# Designing a minibinder against a Streptomyces TPM domain-containing protein

The target was a TPM domain-containing protein from Streptomyces.

Target sequence: MIAAGSAVAGSIVTGWFTRSAGQRQAAAARHAGDRQADALLATVQATLDDQRRARAIDRRRQVYLEFTEAAHQVFVQGRTTPEHVARLTHMSWAVGLVGPRSVDDAADALCQEVSSLTGESLSFDEDRVASLYFAFQESARRALDENIP

Starting minibinder: SEEEEEEEELEEQIEEIIEFAKEFLEGLQEFLLDGDDDDFEEILEFLEEVIEEIEEFLEDAPEEFKEELEELKRAFKFEAKVIEMYIEKEEEEQ

A model of the two together, with the target as the first chain:
């Protein structure tokens, strides 16, 4: 982890100079500390960016999983009650919030197919539903592998 | 009685299979989002075995379990179809 390594290096340099007594060593520590402070700030910013990306990917993953579970209840288990359809629609909206647009488009297409099946049992077109589900899963996999800006 | 004990043992087995199948389905959904696609063929073979076991339990299952077992069977068959689509896509790209 780049941030941890840079923070440790900065601490070692600062610790060395503070343990070494003397005005010249203190002056050298301030100059090295200034360069280490600039490097540390850049490392901290990169670490915060990495943590922000990791949290965003975690949100996407959780939302995608919840959408998948909601879709299974409706398409696969045949639970087309208003409560199940509403949950799937809610999760489709949540997919749109976490993005990207390609995954949102795939989720919308799958959710739109559900809306046309409301009230029907297992007579829906399984090949069409499977194709829409595959498209969602493929786009979701790609999105989870990408860096989030 | 002996009949009551055999029925209770079957029901416990079915409850355990249902719990296992639900846990496996959750893991499978996670795997499909970020798992290694080199494993799709092995997972498909395992899914086919799980489906066969569920079908065997359906033959003798008490009515109270049949709906849930049928739902699980449908879920696994659907995922197997999706995995077959992944495998077919990889073969076309070769």
């Amino acid at each position: 982890m780049i941030a941890a390594g840079s923070a440790v290096a900065g601490s070692i340099v600062t610790g060395w100079f503070t343990r070494s007594a003397g005005q010249r060593q203190a002056a050298a520590a301030r100059h090295a500390g200034d360069r280490q402070a600039d490097a540390l700030l850049a490392t901290v910013q990169a670490t915060l960016d990495d943590q922000r990306r990791a949290r965003a990917i975690d949100r996407r993953r959780q939302v995608y999983l919840e959408f998948t579970e909601a879709a299974h209840q409706v398409f696969v288990q045949g639970r087309t009650t208003p409560e199940h359809v509403a949950r799937l629609t809610h999760m489709s909206w949540a997919v749109g919030l976490v993005g990207p647009r390609s995954v949102d488009d795939a989720a919308d297409a799958l959710c739109q197919e559900v809306s046309s099946l409301t009230g029907e049992s297992l007579s829906f077109d399984e090949d069409r539903v499977a194709s829409l589900y595959f498209a969602f899963q493929e786009s979701a996999r790609r999105a989870l592998d990408e860096n989030i800006p | 009685s002996e009949e009551e004990e055999e029925e209770e043992e079957l029901e416990e087995q079915i409850e355990e299979i249902i719990e296992f199948a639900k846990e496996f389905l959750e893991g499978l959904q996670e795997f499909l989002l970020d798992g290694d696609d080199d494993d799709f063929e092995e997972i498909l073979e395992f899914l086919e075995e799980v489906i066969e076991e569920i079908e065997e339990f359906l033959e003798d299952a008490p009515e109270e379990f049949k709906e849930e077992l049928e739902e699980l069977k449908r879920a696994f068959k659907f995922e197997a179809k999706v995995i077959e689509m992944y495998i077919e896509k990889e073969e076309e790209e070769q």

Every structure and binding outcome here came from computer prediction, and none was measured in the lab.

## The end of helix 1 and the loop after it

The first step examined L32V+D36F, and the predicted result was a large gain in binding over the starting design. The binder's L32 had offered only a backbone hydrogen bond to target R141. V32 kept it and also packed against target Q137 and R141. In the loop, D36 had no steady partner, whereas F36 lay against target S20 and Q23, its backbone bonding to R141.

The pose shifted too, bringing the binder's F20 onto target V13, and its F24 and I43 onto target W16. The added nonpolar contact probably helped, though the credit could not be divided between the substitutions. Both were carried forward in the running best.

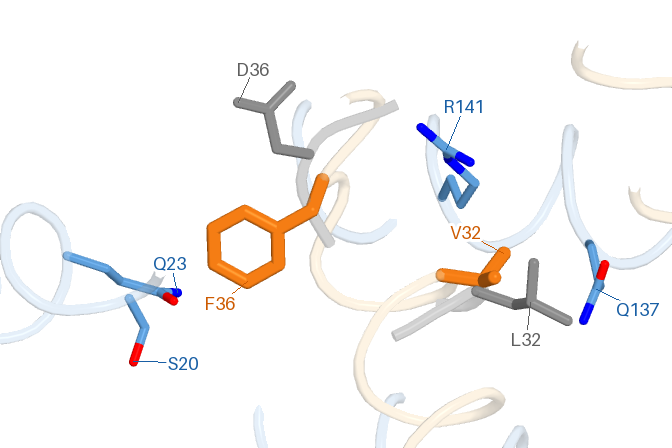
L32V+D36F near target S20, Q23, Q137 and R141, with the old binder laid onto the new pose, old side chains in gray, new ones in orange and target residues in blue. These views use one predicted model apiece and draw its polar contacts as dashes; the text counts only contacts that most of the models share.

## Helix 2 and target W16

For I43Y+E53S, the computation gave weaker binding. The binder's I43 had rested on target W16, but the larger Y43 found no steady contact, and S53 gave up a faint touch on target G5. The binder's F24 also left W16, and its E30 lost a salt bridge to target R61. Uncovering the tryptophan was a plausible cost.

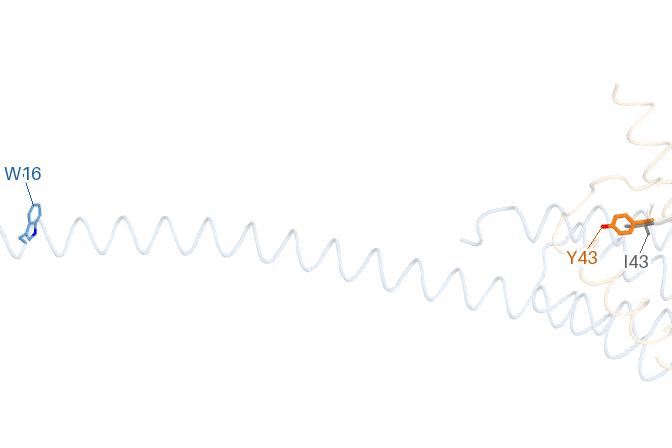
I43Y beside target W16.

## Charges along helices 3 and 1

In simulations of the complex, G35S+E67Y+K81H was predicted to bind less favorably than the running best. On the binder, S35 preserved the backbone bond to target R141, and the previously idle position 67 only grazed target R79. The clearest change was at binder position 81, where lysine had packed on target E126 and A130 and formed a salt bridge with D127. Histidine, shorter and mostly neutral, kept A130 but made only a hydrogen bond to D127, which may have suited this acidic patch less well.

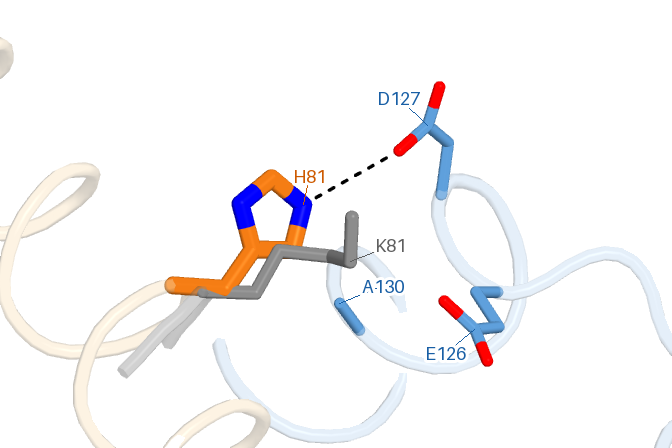
K81H with target E126, D127 and A130.

The predicted affinity of E30L+E42A+E53Y came out behind the running best. The binder's L30 still lay against target L65 and packed on R61, but could not make glutamate's salt bridge to that arginine. Its A42 and Y53 dropped light contacts with target W16 and G5, and its F24 again slipped off W16. Either the missing charge pair or the barer tryptophan could have contributed.

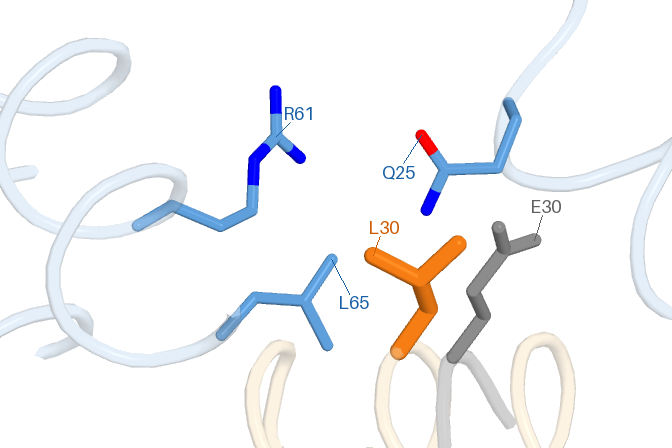
E30L with target Q25, R61 and L65.

## Binder position 86 and target Q137 and E138

Next came F20T+F31Y+Y86R, and the modelled result was about level with the running best, which stayed in place. The binder's Y86 had packed on target F134, E138 and R141 and hydrogen-bonded to Q137. R86 retained F134 and the Q137 bond and formed a salt bridge with E138, at the price of sitting near the like-charged R141. On helix 1, T20 loosened the hold on target V13, while Y31 reached target W16. Gains and losses may have cancelled.

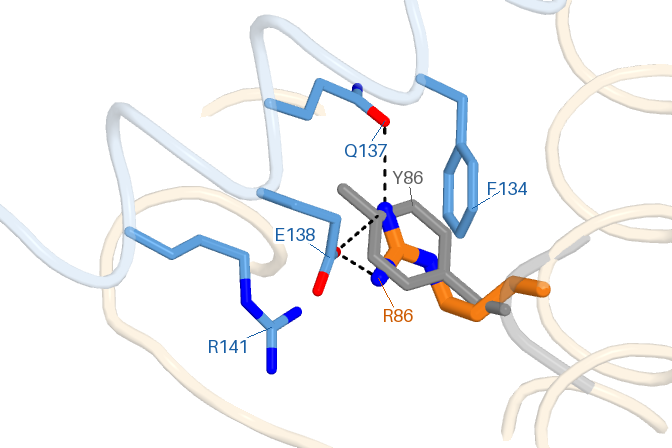
Y86R with target F134, Q137, E138 and R141.

Y86E alone was computed to bind far more weakly. The glutamate still touched target F134 and gained a salt bridge with R141, but lost the Q137 bond and the packing on E138. The pose shifted, and the binder's G35 lost its backbone bond to R141. A new salt bridge was evidently too little compensation. Tyrosine and arginine could both reach Q137 and E138, while glutamate was shorter and shared E138's charge.

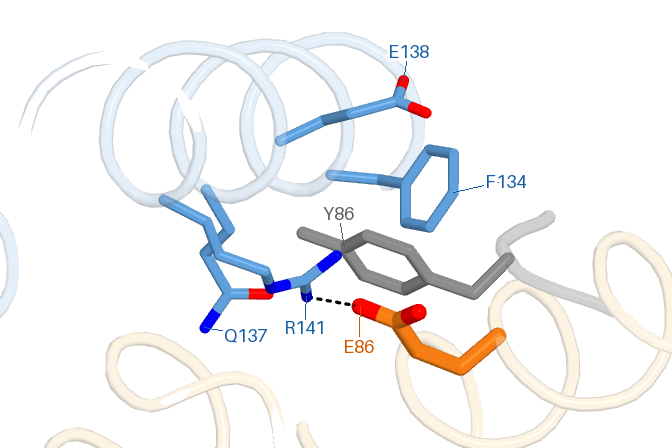
Y86E with target F134, Q137, E138 and R141.

## The hydrophobic patches around target L65 and A130

Simulated with the target, L33F+R74K+M85I showed less favorable predicted binding than the running best. The binder's F33 extended leucine's contacts with target Y64 and L65 to A140 and L144, and I85 kept methionine's partners. However, K74 lost arginine's hydrogen bond to the backbone of target V76. The binder's E30 also lost its salt bridge to target R61, and its V32 the backbone bond to R141. The ring may have gained its packing at its neighbors' expense.

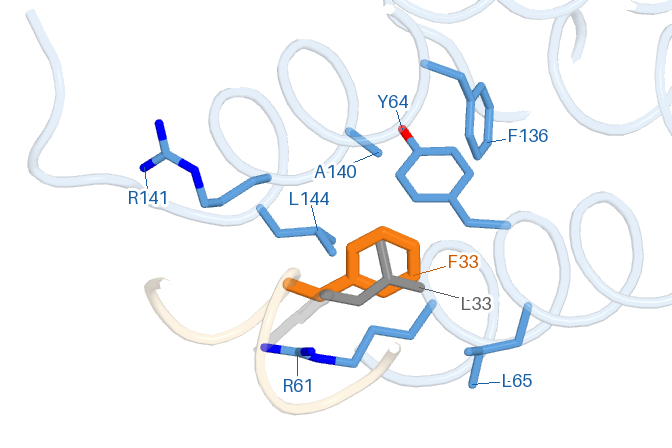
L33F with target R61, Y64, L65, F136, A140, R141 and L144.

Set against the running best, F46D+F78Y fell behind in predicted affinity. The binder's F78 had nestled among target F75, V76, V129, A130 and Y133. Tyrosine lost V76 and Y133 and picked up E126, suggesting that its hydroxyl fitted poorly in this largely nonpolar site. Meanwhile, D46 gave up packing on target I12, and the binder's Y86 lost hold of target Q137 and E138, so the cause remained ambiguous.

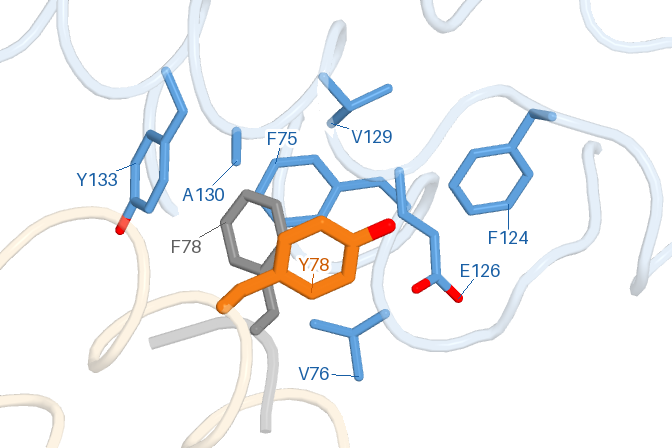
F78Y with target F75, V76, F124, E126, V129, A130 and Y133.

For G35Y+M85W, the predicted result was a large loss in binding. The model could not place the binder with confidence, leaving no new contacts to interpret. The binder's G35 had bonded to target R141 through its backbone, and its M85 had fitted against target A130, S131 and F134. Either site may have lacked room for a large ring.

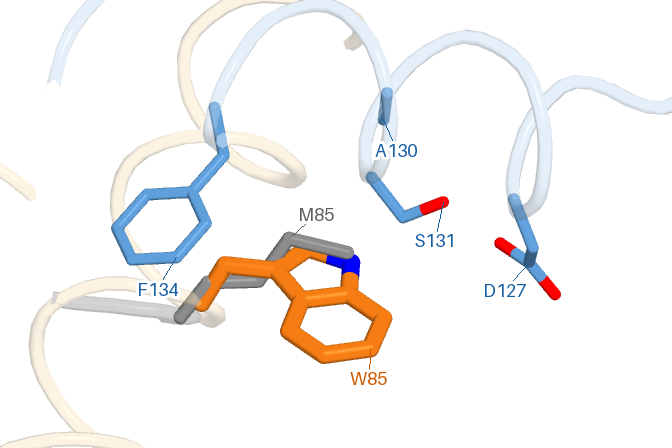
M85W with target D127, A130, S131 and F134.

Computed binding for L33Y+I43V+R74K was essentially unaltered, and the running best was retained. The binder's Y33 kept target Y64 and L65 and spread to T68, Q137, A140, R141 and L144. Its V43 still covered target W16, while K74 again lost the bond to target V76. Salt bridges formed from binder D37 to target R141 and from binder K81 to target E126, but the binder's E30 and G35 lost their polar links to target R61 and R141. The broader contact brought no net predicted benefit.

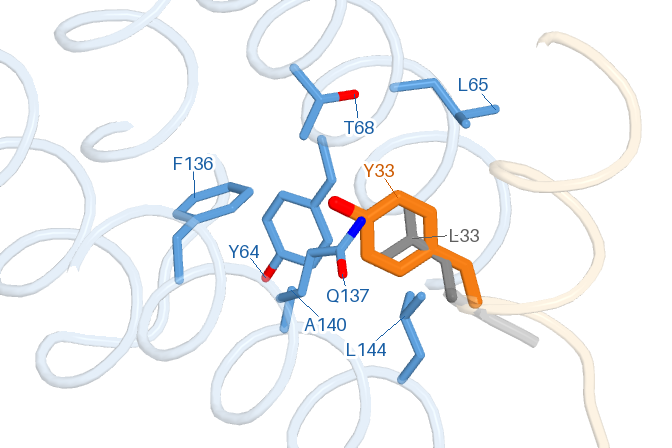
L33Y with target Y64, L65, T68, F136, Q137, A140 and L144.

## Around target E138, R61 and R141

In simulations, Y86N+K89I was predicted to bind far less favorably than the running best. Both new side chains touched only target F134. The short N86 lost tyrosine's contacts with target Q137, E138 and R141, and I89 removed lysine's salt bridge to E138, along with a possible repulsion from target R142. As with Y86E, the binder's G35 let go of R141. This fitted the idea that position 86 needed reach, though K89I may have shared the blame.

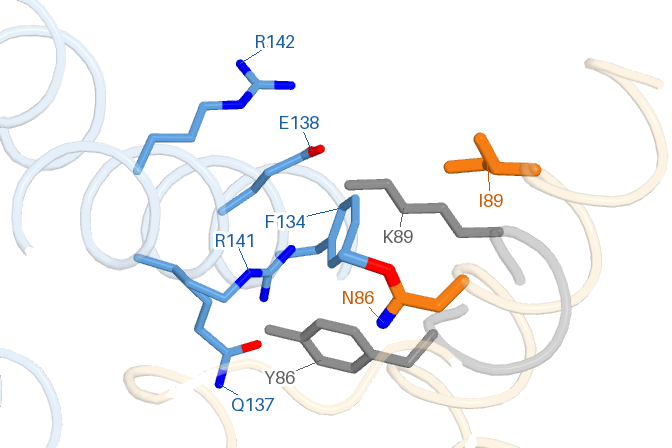
Y86N+K89I with target F134, Q137, E138, R141 and R142.

The modelled affinity of D34Y+D37E came out far behind, and no reliable pose emerged. The binder's D34 had formed a salt bridge with target R61, while its D37 had only brushed target R141. Replacing the paired charge with a bulky neutral ring seemed the likelier cause, but it was not tested alone.

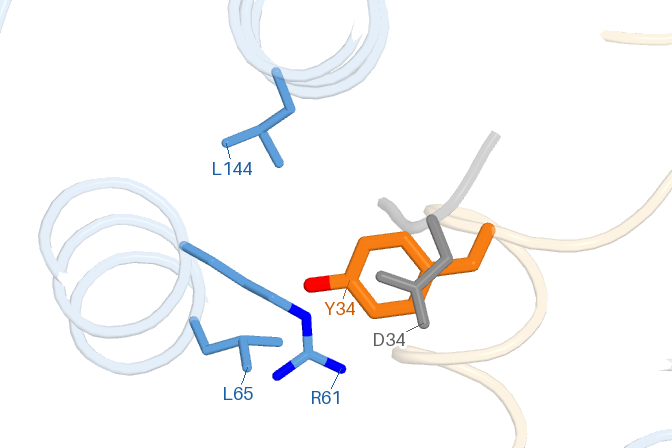
D34Y laid onto the earlier design's pose, with target R61, L65 and L144.

V32L+F46I was examined next, and the prediction was a loss relative to the running best. Restoring leucine at binder position 32 preserved the backbone bond to target R141 but removed valine's packing on Q137 and R141. The binder's I46 kept target I12 and added W16, which the binder's F31 also reached. The lost valine contacts were thus the more obvious suspect.

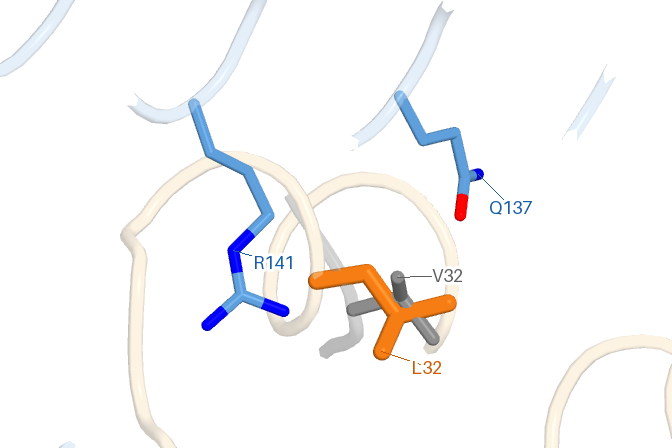
V32L with target Q137 and R141.

## The target's N-terminal helix

For I17L+F31Y+F46I, the computation gave tighter binding, and all three substitutions joined the running best. The binder's F31 had no steady contact, whereas Y31 packed on target W16 and F17. Its L17 only skimmed target S6, and I46 lost the contact with target I12. The binder's F24 moved from target W16 to V13, and its F36 met target R24.

Y31 offered a plausible explanation, since its hydroxyl could stay solvated while the ring covered aromatic neighbors. Still, it had also appeared in an earlier tie and was never isolated. F46I's presence here did strengthen the suspicion against V32L in the previous step.

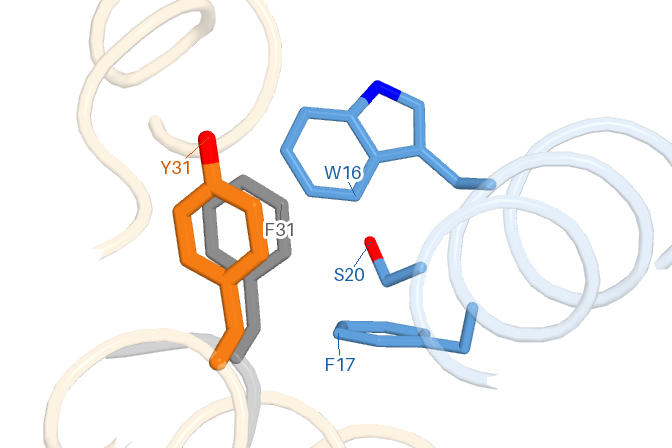
F31Y with target W16, F17 and S20.

## Helix 3 at target H72 and V76

In the simulated complex, A75L was predicted to bind more favorably than the running best and was carried forward. The binder's alanine had touched only target V76, while leucine reached both V76 and H72. The binder's Q29 also came against H72, as its E79 lost packing there. This substitution stood alone, so the gain belonged to it, probably because the longer nonpolar side chain filled space that alanine had left empty.

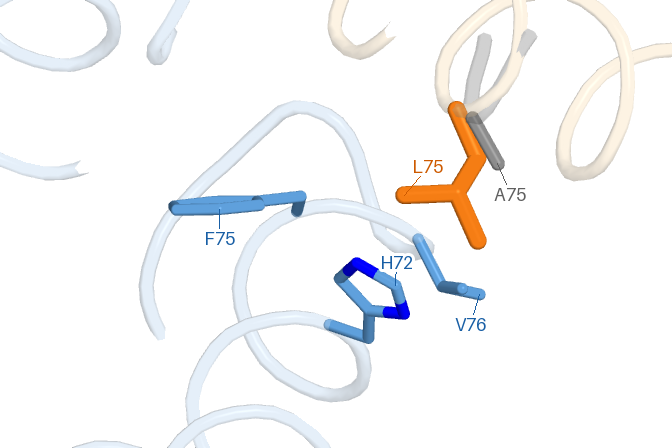
A75L with target H72, F75 and V76.

The predicted affinity of E71Q came out about even, and it was not adopted. Glutamate and glutamine at this binder position both packed on target V76, suggesting that the contact depended little on charge.

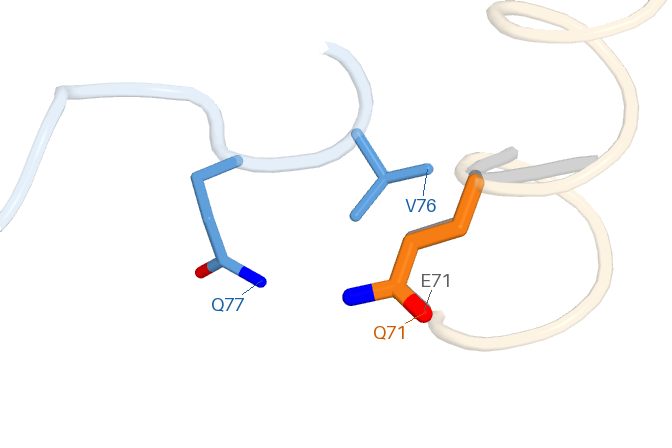
E71Q with target V76 and Q77.

## Along helix 1

With F20L+E23L+F57L, the modelled result was near parity, leaving the running best unchanged. Binder position 20 traded target V13 for G10, position 23 moved from a light touch on V13 to one on target F17, and position 57 stayed out of contact. The binder's F24 swapped target F17 for W16, and its Q13 gained a hydrogen bond to target S6. This stretch appeared to tolerate some reshuffling.

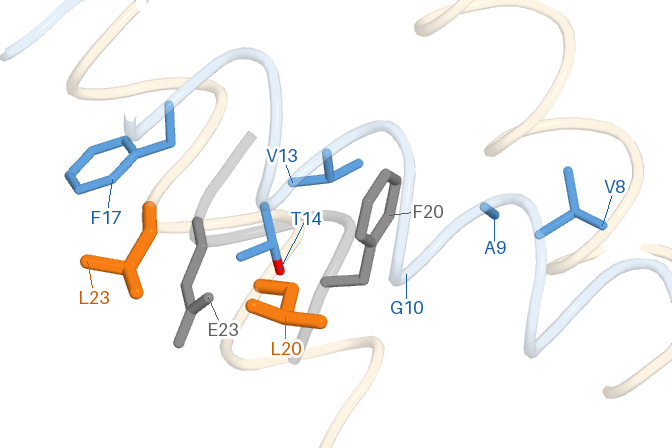
F20L+E23L with target V8, A9, G10, V13, T14 and F17.

L28K+L33W+E53Q was computed to bind far more weakly. The binder's W33 added target R61, Q137, A140, R141 and L144 to leucine's partners and hydrogen-bonded to Q137. Yet the binder's Q29, E30 and V32 lost their packing on target H72, L65 and Q137, respectively, as though displaced by the ring. Its Q53 reached target V8, while K28 only grazed W16 and put a charge where a leucine may have supported the fold. As with the other rings at position 33, more contact did not bring better predicted binding.

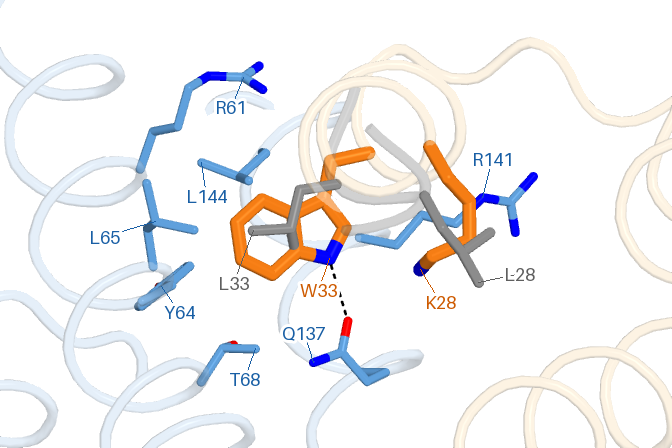
L33W+L28K with target R61, Y64, L65, T68, Q137, R141 and L144.

## What the target wants

The best design overall came from the A75L step and carried I17L+F31Y+L32V+D36F+F46I+A75L. It had a confidently modelled interface and was predicted to bind far better than the start.

Final sequence: SEEEEEEEELEEQIEELIEFAKEFLEGLQEYVLDGFDDDFEEILEILEEVIEEIEEFLEDAPEEFKEELEELKRLFKFEAKVIEMYIEKEEEEQ

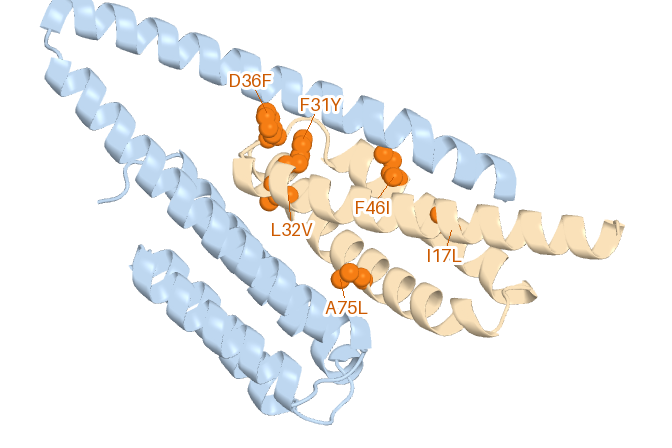
The whole final complex, with the target in pale blue, the binder in pale orange and side chains that differ from the start as orange spheres.

Around helix 1 and its loop, the predictions favored valine at binder position 32 against target Q137 and R141, phenylalanine at 36, and glycine at 35, with the backbones of 35 and 36 bonding to R141. They favored keeping leucine at 33 on target Y64 and L65, and aspartate at 34 opposite target R61. Target V13, W16 and F17 suited nonpolar cover, supplied by binder F20, F24, Y31 and I43.

On helix 3, the predictions favored leucine at binder position 75 over target H72 and V76, and hydrophobic F78, V82 and M85 across target A130, Y133 and F134. Binder E79 supplied hydrogen bonds to target H72 and Y133, and lysines at 81 and 89 paired with target D127 and E138. Position 86 appeared to need a long side chain, such as tyrosine, able to reach target Q137 and E138.

The clearest thing to avoid was glutamate at binder position 86. With less certainty, because the substitutions came in groups, the predictions also disfavored asparagine there, removal of the charges at 30, 34, 81 or 89, and bulkier side chains at 33, 35, 43, 78 or 85. Added bulk was best supported at position 75, where a modest increase appeared to fill a gap.